Biochemist: Our target is a lysozyme from Sulfurimonas sp. UBA12504, one of a family of enzymes that cut bacterial cell walls. The site is awkward. Greasy and aromatic side chains sit among several arginines and lysines, so a binder needs nonpolar surface for the first and acids or hydrogen-bonding groups for the second, each in the right place. What are we relying on here?

Structural biologist: On computation throughout. The complexes are modelled, and each change in binding is a model's judgement of a predicted interface, not a laboratory measurement.

Biochemist: Then here are the two chains.
Target sequence: MNENTKKIAIGFIQRHEGLELKPYLCSAGKTTIGFGRNLEDIGISKDEAKCLLENDLNRTVKELEDSVTNFMMLNDVRQAVLIDMCYNLGISRFKGFKKMIDSVEAENYKEAAKHMLGSRWATQVGERATELSEAMNNGFVVE
Starting binder, 64 residues: MDREELKEIAREELARLEAEYGFDGENFNEGKYLDPLVKAFYARFGDVLTEEELEDIFFEYFFN
The binder has three helices, and the starting design is our first reference. Take F59N, on helix 3, which swaps an aromatic ring for a small polar amide. Could it boost binding to the target?

Structural biologist: No, predicted binding stays about level, so the reference is unchanged. The model gives the reference no trustworthy placement, which leaves us no earlier contacts for F59. In the variant, N59 hydrogen-bonds to the target's R93 and packs against G96. Perhaps that polar contact makes up for the lost ring.

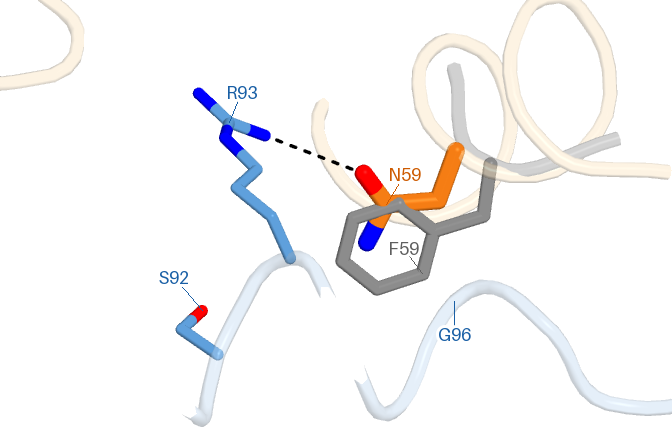
Close-up of F59N, with the old side chain in gray, the new one in orange and the target's S92, R93 and G96 in blue. In every panel, a dashed line is a polar contact in that particular model; some don't hold up in repeat predictions, and the text doesn't count them.

Biochemist: Next, D35K/F58Q/F63S. The first change turns an acid on helix 2 into a base, and the other two replace phenylalanines on helix 3 with polar side chains. Is the set deleterious to binding?

Structural biologist: Yes, it is predicted to be deleterious, and the reference stands. Neither design is placed reliably, so no contact explains the drop. One plausible reason is that the set removes an acid and two nonpolar rings, all useful against a basic, greasy site. Which change matters most can't be told.

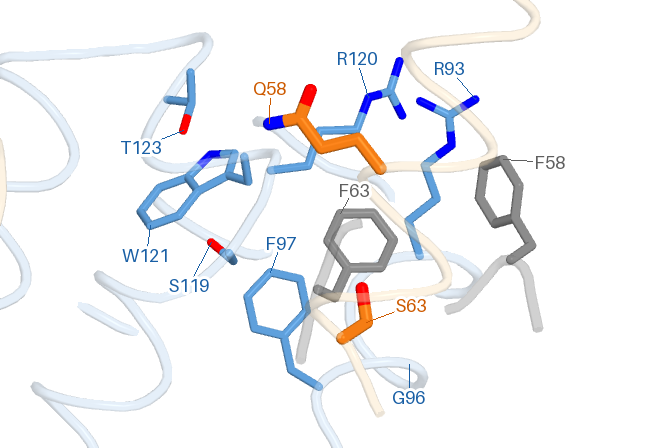
Close-up of F58Q and F63S, with R93, G96, F97, S119, R120, W121 and T123 of the target.

Biochemist: F62Y/F63I changes two neighbors near the end of helix 3. One ring gains a hydroxyl, and the other gives way to a branched aliphatic chain. Could that cost the binder some of its grip?

Structural biologist: Yes, the grip is expected to loosen, so neither change is kept. The model can't settle where either side chain lies, before or after. I would only note that I63 is still nonpolar but no longer aromatic, which may count against it. The pair can't be separated.

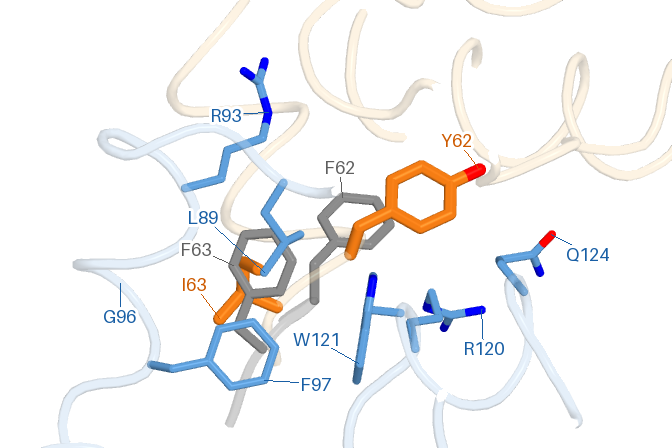
Close-up of F62Y and F63I, with L89, R93, G96, F97, R120, W121 and Q124 of the target.

Biochemist: Now assess N27E/D56E/F58L: is the variant likely to gain or lose affinity? N27 is on helix 2 and picks up a negative charge. D56 and F58 are on helix 3, where one acid grows longer and a ring becomes leucine.

Structural biologist: It is likely to lose affinity, by the model's estimate, and we stay with the same reference. None of the three positions has a dependable contact in either design. The contacts therefore offer no reason, and the loss belongs to the set as a whole.

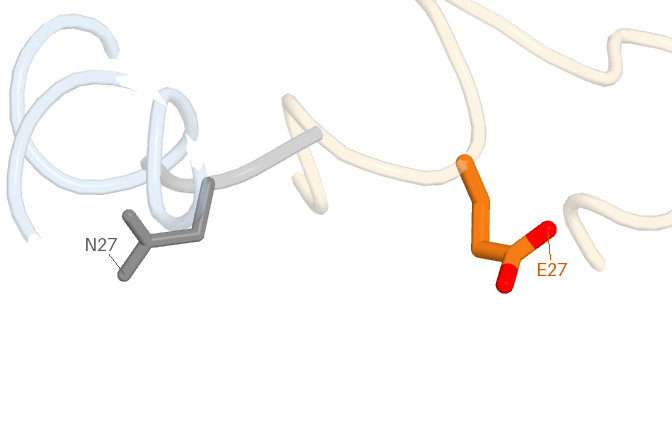
Close-up of N27E, with the old binder laid onto the new pose and no target residue close enough to be drawn.

Biochemist: Were the binder to carry F28E/F59Y/Y61L, how would it fare against the reference? F28 is on helix 2 and becomes an acid. On helix 3, position 59 gains a hydroxyl and position 61 loses its ring.

Structural biologist: Likely worse, on the model's prediction, so the set is dropped. Again there is no reliable pose to compare. The variant has less aromatic surface overall, with two rings gone, and that may be part of the cost. Nothing here singles out one position.

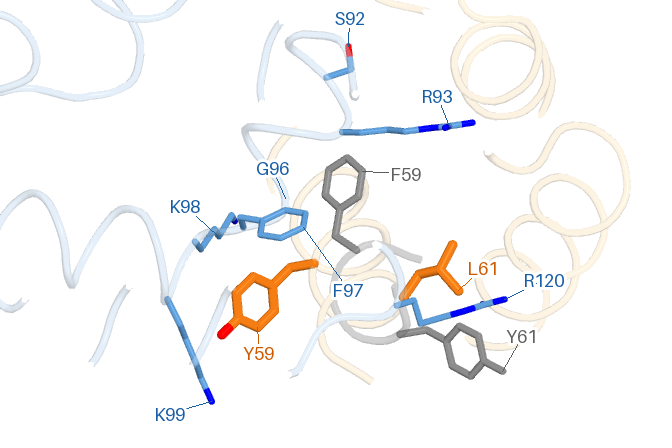
Close-up of F59Y and Y61L, with S92, R93, G96, F97, K98, K99 and R120 of the target.

Biochemist: F63Y is a single change, adding one hydroxyl to a ring near the end of helix 3. How does it alter the interaction?

Structural biologist: The interaction is predicted to be diminished, and F63 stays. Because the change stands alone, the loss can be assigned to it. The contacts are unresolved in both designs, but a polar hydroxyl would be a poor fit if this ring sits in a nonpolar pocket.

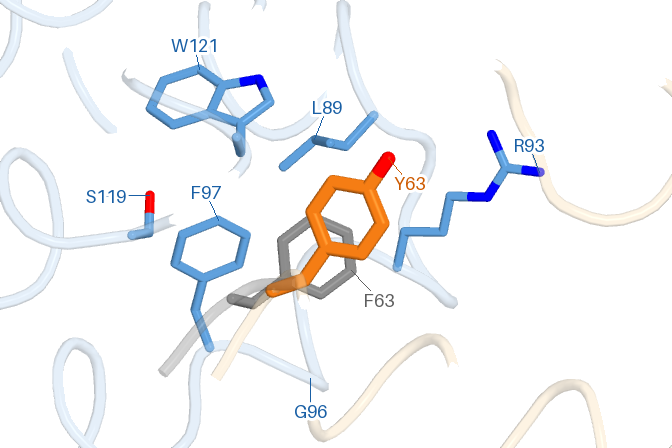
Close-up of F63Y, with L89, R93, G96, F97, S119 and W121 of the target.

Biochemist: The next residue, N64, ends the chain in a short loop. N64Y puts a bulky aromatic ring in place of a small amide. Could it boost binding?

Structural biologist: No, it likely reduces binding, according to the model, so the asparagine remains. This too is a single change, so position 64 accounts for the loss. How it does so is unclear, since neither side chain has a settled position. The extra bulk is one possibility.

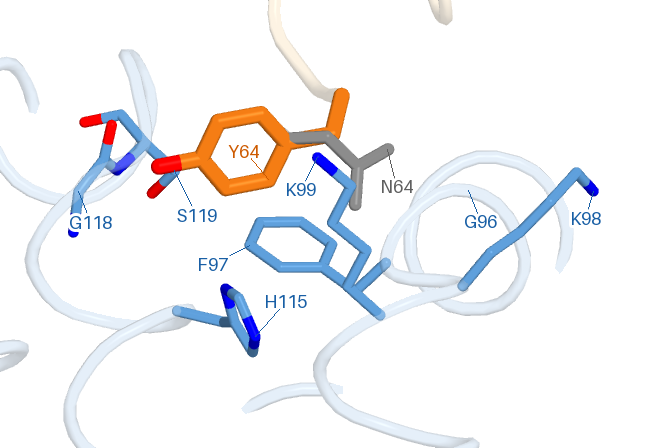
Close-up of N64Y, with G96, F97, K98, K99, H115, G118 and S119 of the target.

Biochemist: G31R is on helix 2. Glycine has no side chain, and arginine brings a long, positively charged one to a site that already has plenty of positive charge. Is it deleterious?

Structural biologist: No, it is predicted to be advantageous, and the reference now carries G31R. In the new model R31 comes only lightly near the target's Y87 and N88. That is thin evidence, but a long side chain can reach a surface that glycine can't, which may be enough to help.

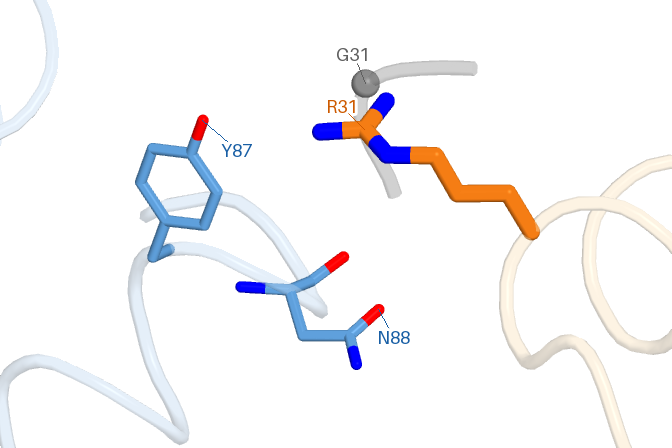
Close-up of G31R, with the old binder laid onto the new pose and Y87 and N88 of the target.

Biochemist: With R31 in place, consider E18K on helix 1, a full reversal of charge. Could it cost the binder some of its grip?

Structural biologist: Yes, the grip is predicted to loosen greatly, so E18 is retained. In the reference, E18 forms a salt bridge with the target's R120 and a hydrogen bond to Q124. K18 has no reliable contact. The likely reason is simple: a lysine can't pair with an arginine, and the two positive charges repel.

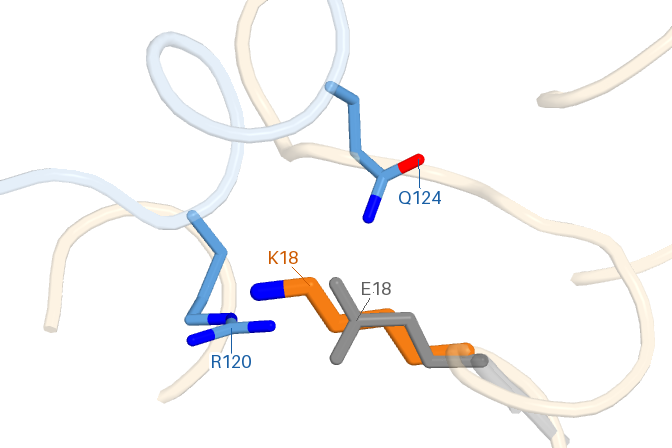
Close-up of E18K, with the variant laid onto the earlier design's pose and R120 and Q124 of the target.

Biochemist: Assess F59T/Y61D for a gain or loss of affinity. Both are on helix 3, and both give up an aromatic ring, one for a small polar side chain and one for an acid.

Structural biologist: A large loss of affinity is predicted, and the reference holds. Before the change, F59 packs on the target's R93 and G96, while Y61 packs on R120. The variant keeps no dependable contact at either position. Losing two rings that lie against arginines probably hurts, though the shares can't be divided.

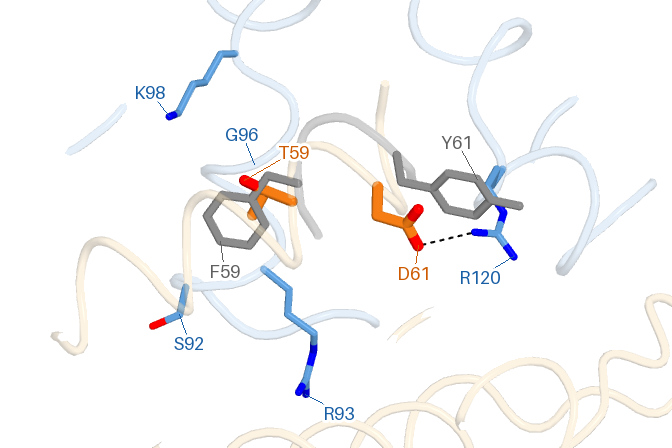
Close-up of F59T and Y61D, with S92, R93, G96, K98 and R120 of the target.

Biochemist: F63Y comes up again, this time in the background that has R31. How would it fare against this reference?

Structural biologist: Likely worse, as the model sees it, so phenylalanine stays here too. Now the old contacts are visible: F63 packs against L89, R93, G96, F97 and W121 of the target. Y63 has no settled contacts. Those largely nonpolar surroundings suggest that the added hydroxyl is unwelcome.

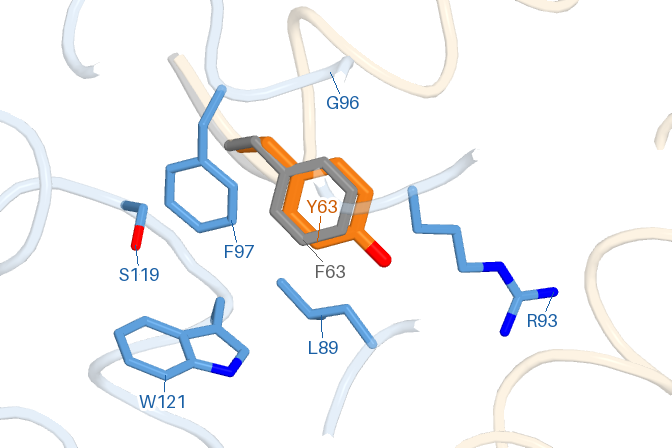
Close-up of F63Y in the background with R31, with L89, R93, G96, F97, S119 and W121 of the target.

Biochemist: One residue earlier on helix 3, F62W swaps one aromatic for a larger one. How does that alter the interaction?

Structural biologist: The interaction is predicted to be enhanced, and W62 joins R31 in the reference. Hydrogen bonds between the two backbones, from position 62 to the target's R120 and W121, are present before and after. F62 packs on R120 alone, whereas W62 also covers W121 and Q124. The larger aromatic surface is the probable reason.

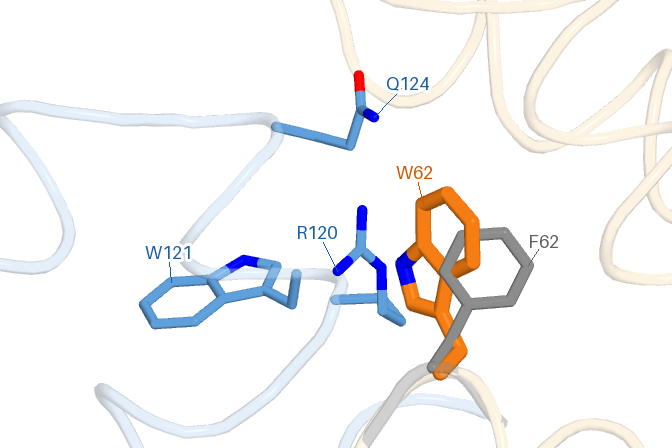
Close-up of F62W, with R120, W121 and Q124 of the target.

Biochemist: E30R/D35G/F63R changes two helix 2 acids, one to a base and one to glycine, and puts a charge where the helix 3 phenylalanine was. Could it boost binding?

Structural biologist: No, it likely reduces binding by a wide margin, in the model's view, and all three original residues stay. E30 packs on the target's L89 and V125 and hydrogen-bonds to W121, D35 forms a salt bridge with R93, and F63 fills its nonpolar pocket. None of these contacts is reliably kept. Adding positive charge to a basic site is a likely problem, but the three effects are tangled together.

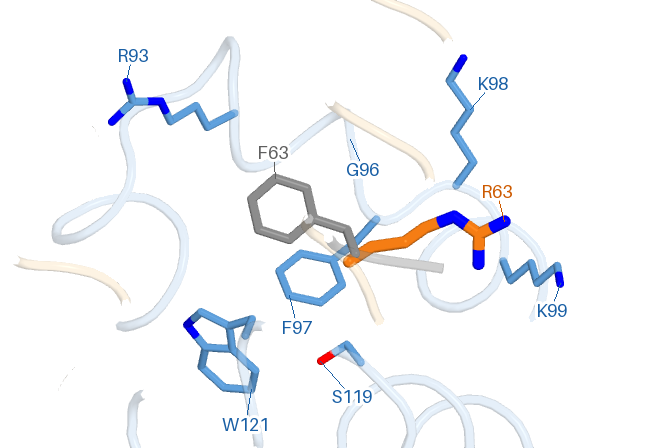
Close-up of F63R, with the variant laid onto the earlier design's pose and R93, G96, F97, K98, K99, S119 and W121 of the target.

Biochemist: N27S/F28Y/E51D is a milder set. On helix 2 an amide becomes a small hydroxyl and a ring gains one, and on helix 3 an acid gets shorter. Is it deleterious?

Structural biologist: No, it is predicted to be advantageous, and all three changes enter the reference. N27 has no steady contact, while S27 packs on the target's Q124 and hydrogen-bonds to it through the binder's backbone. F28 packs on V125; Y28 adds packing on R128 and a backbone hydrogen bond to N88. Position 51 touches nothing steadily in either design. E30 and W62 gain hydrogen bonds to Q124 as E18 loses its own. A closer fit of helix 2 may explain the gain, but no single change can claim it.

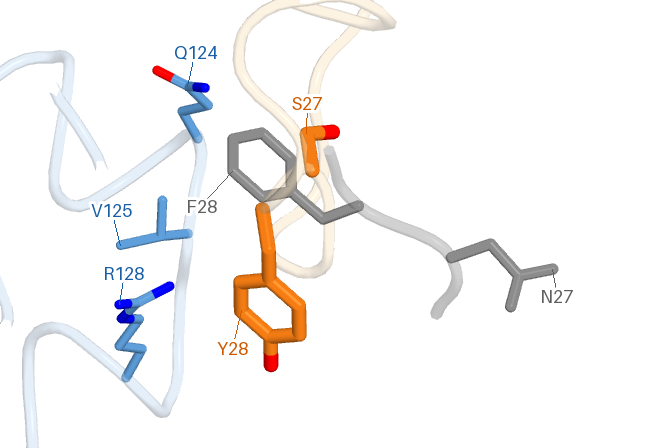
Close-up of N27S and F28Y, with Q124, V125 and R128 of the target.

Biochemist: G25L/F63L places leucine at two sites: the loop before helix 2, where there was no side chain, and position 63, where there was a ring. Could this cost the binder some grip?

Structural biologist: Yes, a large loosening is predicted, so the reference keeps G25 and F63. G25 only skims the target around T123 to E127, and F63 has its usual five partners. Neither leucine is reliably placed. At 63, a nonpolar side chain without the ring may not be enough, but crowding at 25 could matter as well.

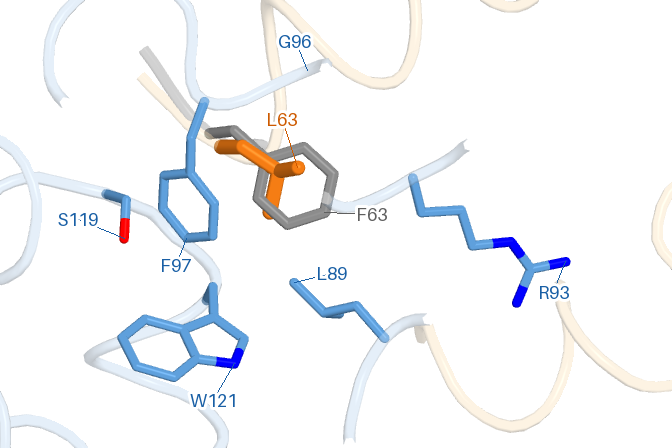
Close-up of F63L, with L89, R93, G96, F97, S119 and W121 of the target.

Biochemist: Assess E30M/P36V for affinity. Both are on helix 2. One trades an acid for a flexible nonpolar chain, and the other replaces proline with valine.

Structural biologist: A large gain in affinity is predicted, and both changes are carried forward. E30 gives up a salt bridge with the target's R93, a hydrogen bond to Q124 and packing on N88 and L89. M30 packs on W121 and V125 instead. Position 36 has no steady contact either way. Nearby, E18 regains its hydrogen bond to Q124, and S27's backbone hydrogen bond moves from Q124 to N88. A nonpolar chain probably suits W121 and V125 better than a charge does, though the part played by V36 is unknown.

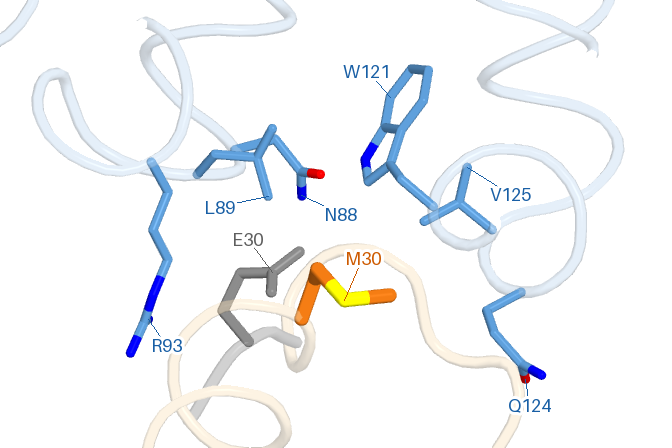
Close-up of E30M, with N88, L89, R93, W121, Q124 and V125 of the target.

Biochemist: Were this binder to carry S27L/L34F/F63L, how would it compare with the reference? Two of the changes are on helix 2, a small polar residue made greasy and a leucine made aromatic. The third is leucine at 63 once more.

Structural biologist: Likely far worse, by prediction, so none is adopted. S27 hydrogen-bonds to the target's N88 through its backbone and to R128 through its side chain, and it packs on V125 and R128. L27 keeps none of that. F34 adds L89 to the existing packing on R93, yet L63 holds only G96 and F97. Losing polar contacts at 27 and the ring at 63 may outweigh the gain at 34, but the set doesn't separate them.

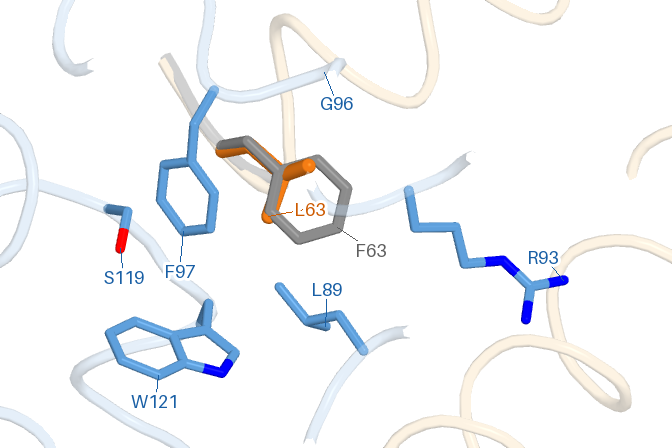
Close-up of F63L in the background with M30, with L89, R93, G96, F97, S119 and W121 of the target.

Biochemist: Position 62 gained from tryptophan. F63W tests the same larger ring next door, with nothing else changed. How does it alter the interaction?

Structural biologist: The interaction is predicted to be greatly diminished, and F63 remains. W63 still packs on the target's R93, G96 and F97 but loses L89 and W121. S27 also loses its hydrogen bonds to N88 and R128. The bigger ring is probably too large for this pocket and disturbs the fit beyond it.

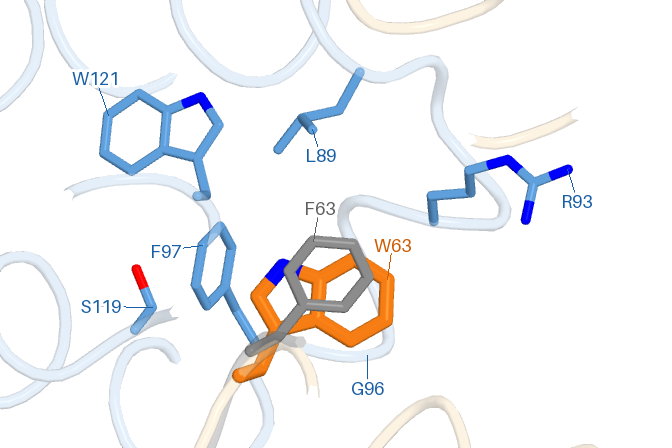
Close-up of F63W, with L89, R93, G96, F97, S119 and W121 of the target.

Biochemist: R31N/D56Q/F63A shortens a charged side chain on helix 2, neutralizes an acid on helix 3 and cuts position 63 down to a methyl group. Could it boost binding?

Structural biologist: No, it likely reduces binding, the model suggests, and the reference is kept. N31 does well for contacts: it packs on the target's L89, as R31 does, and its side chain hydrogen-bonds to R93 and to the backbone of N88 and L89, where R31's reaches the backbone of Y87. Position 56 has no steady contact before or after. A63, however, touches only F97. The lost ring is the likeliest cause, though the variant doesn't prove it.

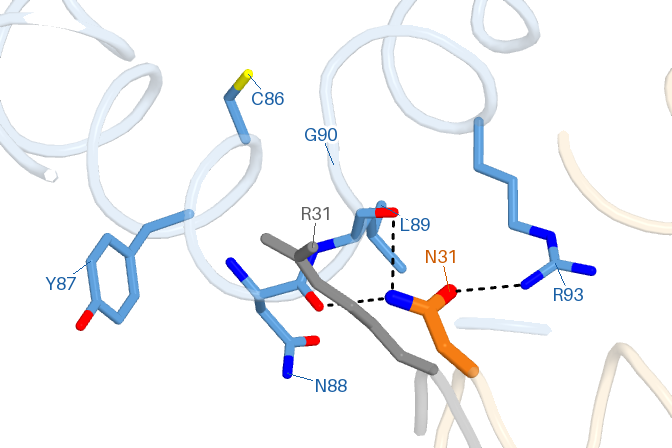
Close-up of R31N, with C86, Y87, N88, L89, G90 and R93 of the target.

Biochemist: So which design stands as the overall best?

Structural biologist: The one carrying G31R/F62W/N27S/F28Y/E51D/E30M/P36V, predicted to bind far better than the starting design.
Best design: MDREELKEIAREELARLEAEYGFDGESYNMRKYLDVLVKAFYARFGDVLTDEELEDIFFEYWFN

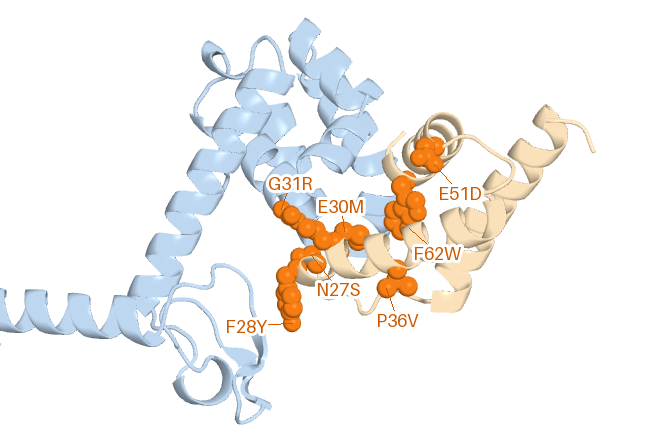
The whole final complex, with the target in pale blue, the binder in pale orange and the side chains that differ from the start as orange spheres.

Biochemist: What, then, does this target want from a binder?

Structural biologist: The predictions favor an unmodified phenylalanine at 63, packed among L89, R93, G96, F97 and W121. Tyrosine and tryptophan each lose on their own, and every set that replaces this ring loses too. Position 62 is different: it favors the broad tryptophan over R120, W121 and Q124.

Acids belong opposite the arginines. E18 pairs with R120, and reversing its charge alone is very costly. D35 pairs with R93, and both sets that remove it do worse, though never in isolation. Not every acid helps, however: at 30, methionine against W121 and V125 looks better than glutamate, with the caveat that P36V came along.

Position 27 seems to want a small polar residue, with serine in a winning set and glutamate and leucine in losing ones. At 31, arginine clearly beats glycine, while asparagine remains unresolved. At 64, asparagine hydrogen-bonds to the backbone around K98 and K99, and tyrosine is worse. Rings at 59 and 61 lie against R93, G96 and R120. Losing both is costly, yet F59N alone was level in the starting design, so 59 may tolerate a polar partner for R93.

What to avoid is extra positive charge facing R120, and any reshaping of the pocket around F63.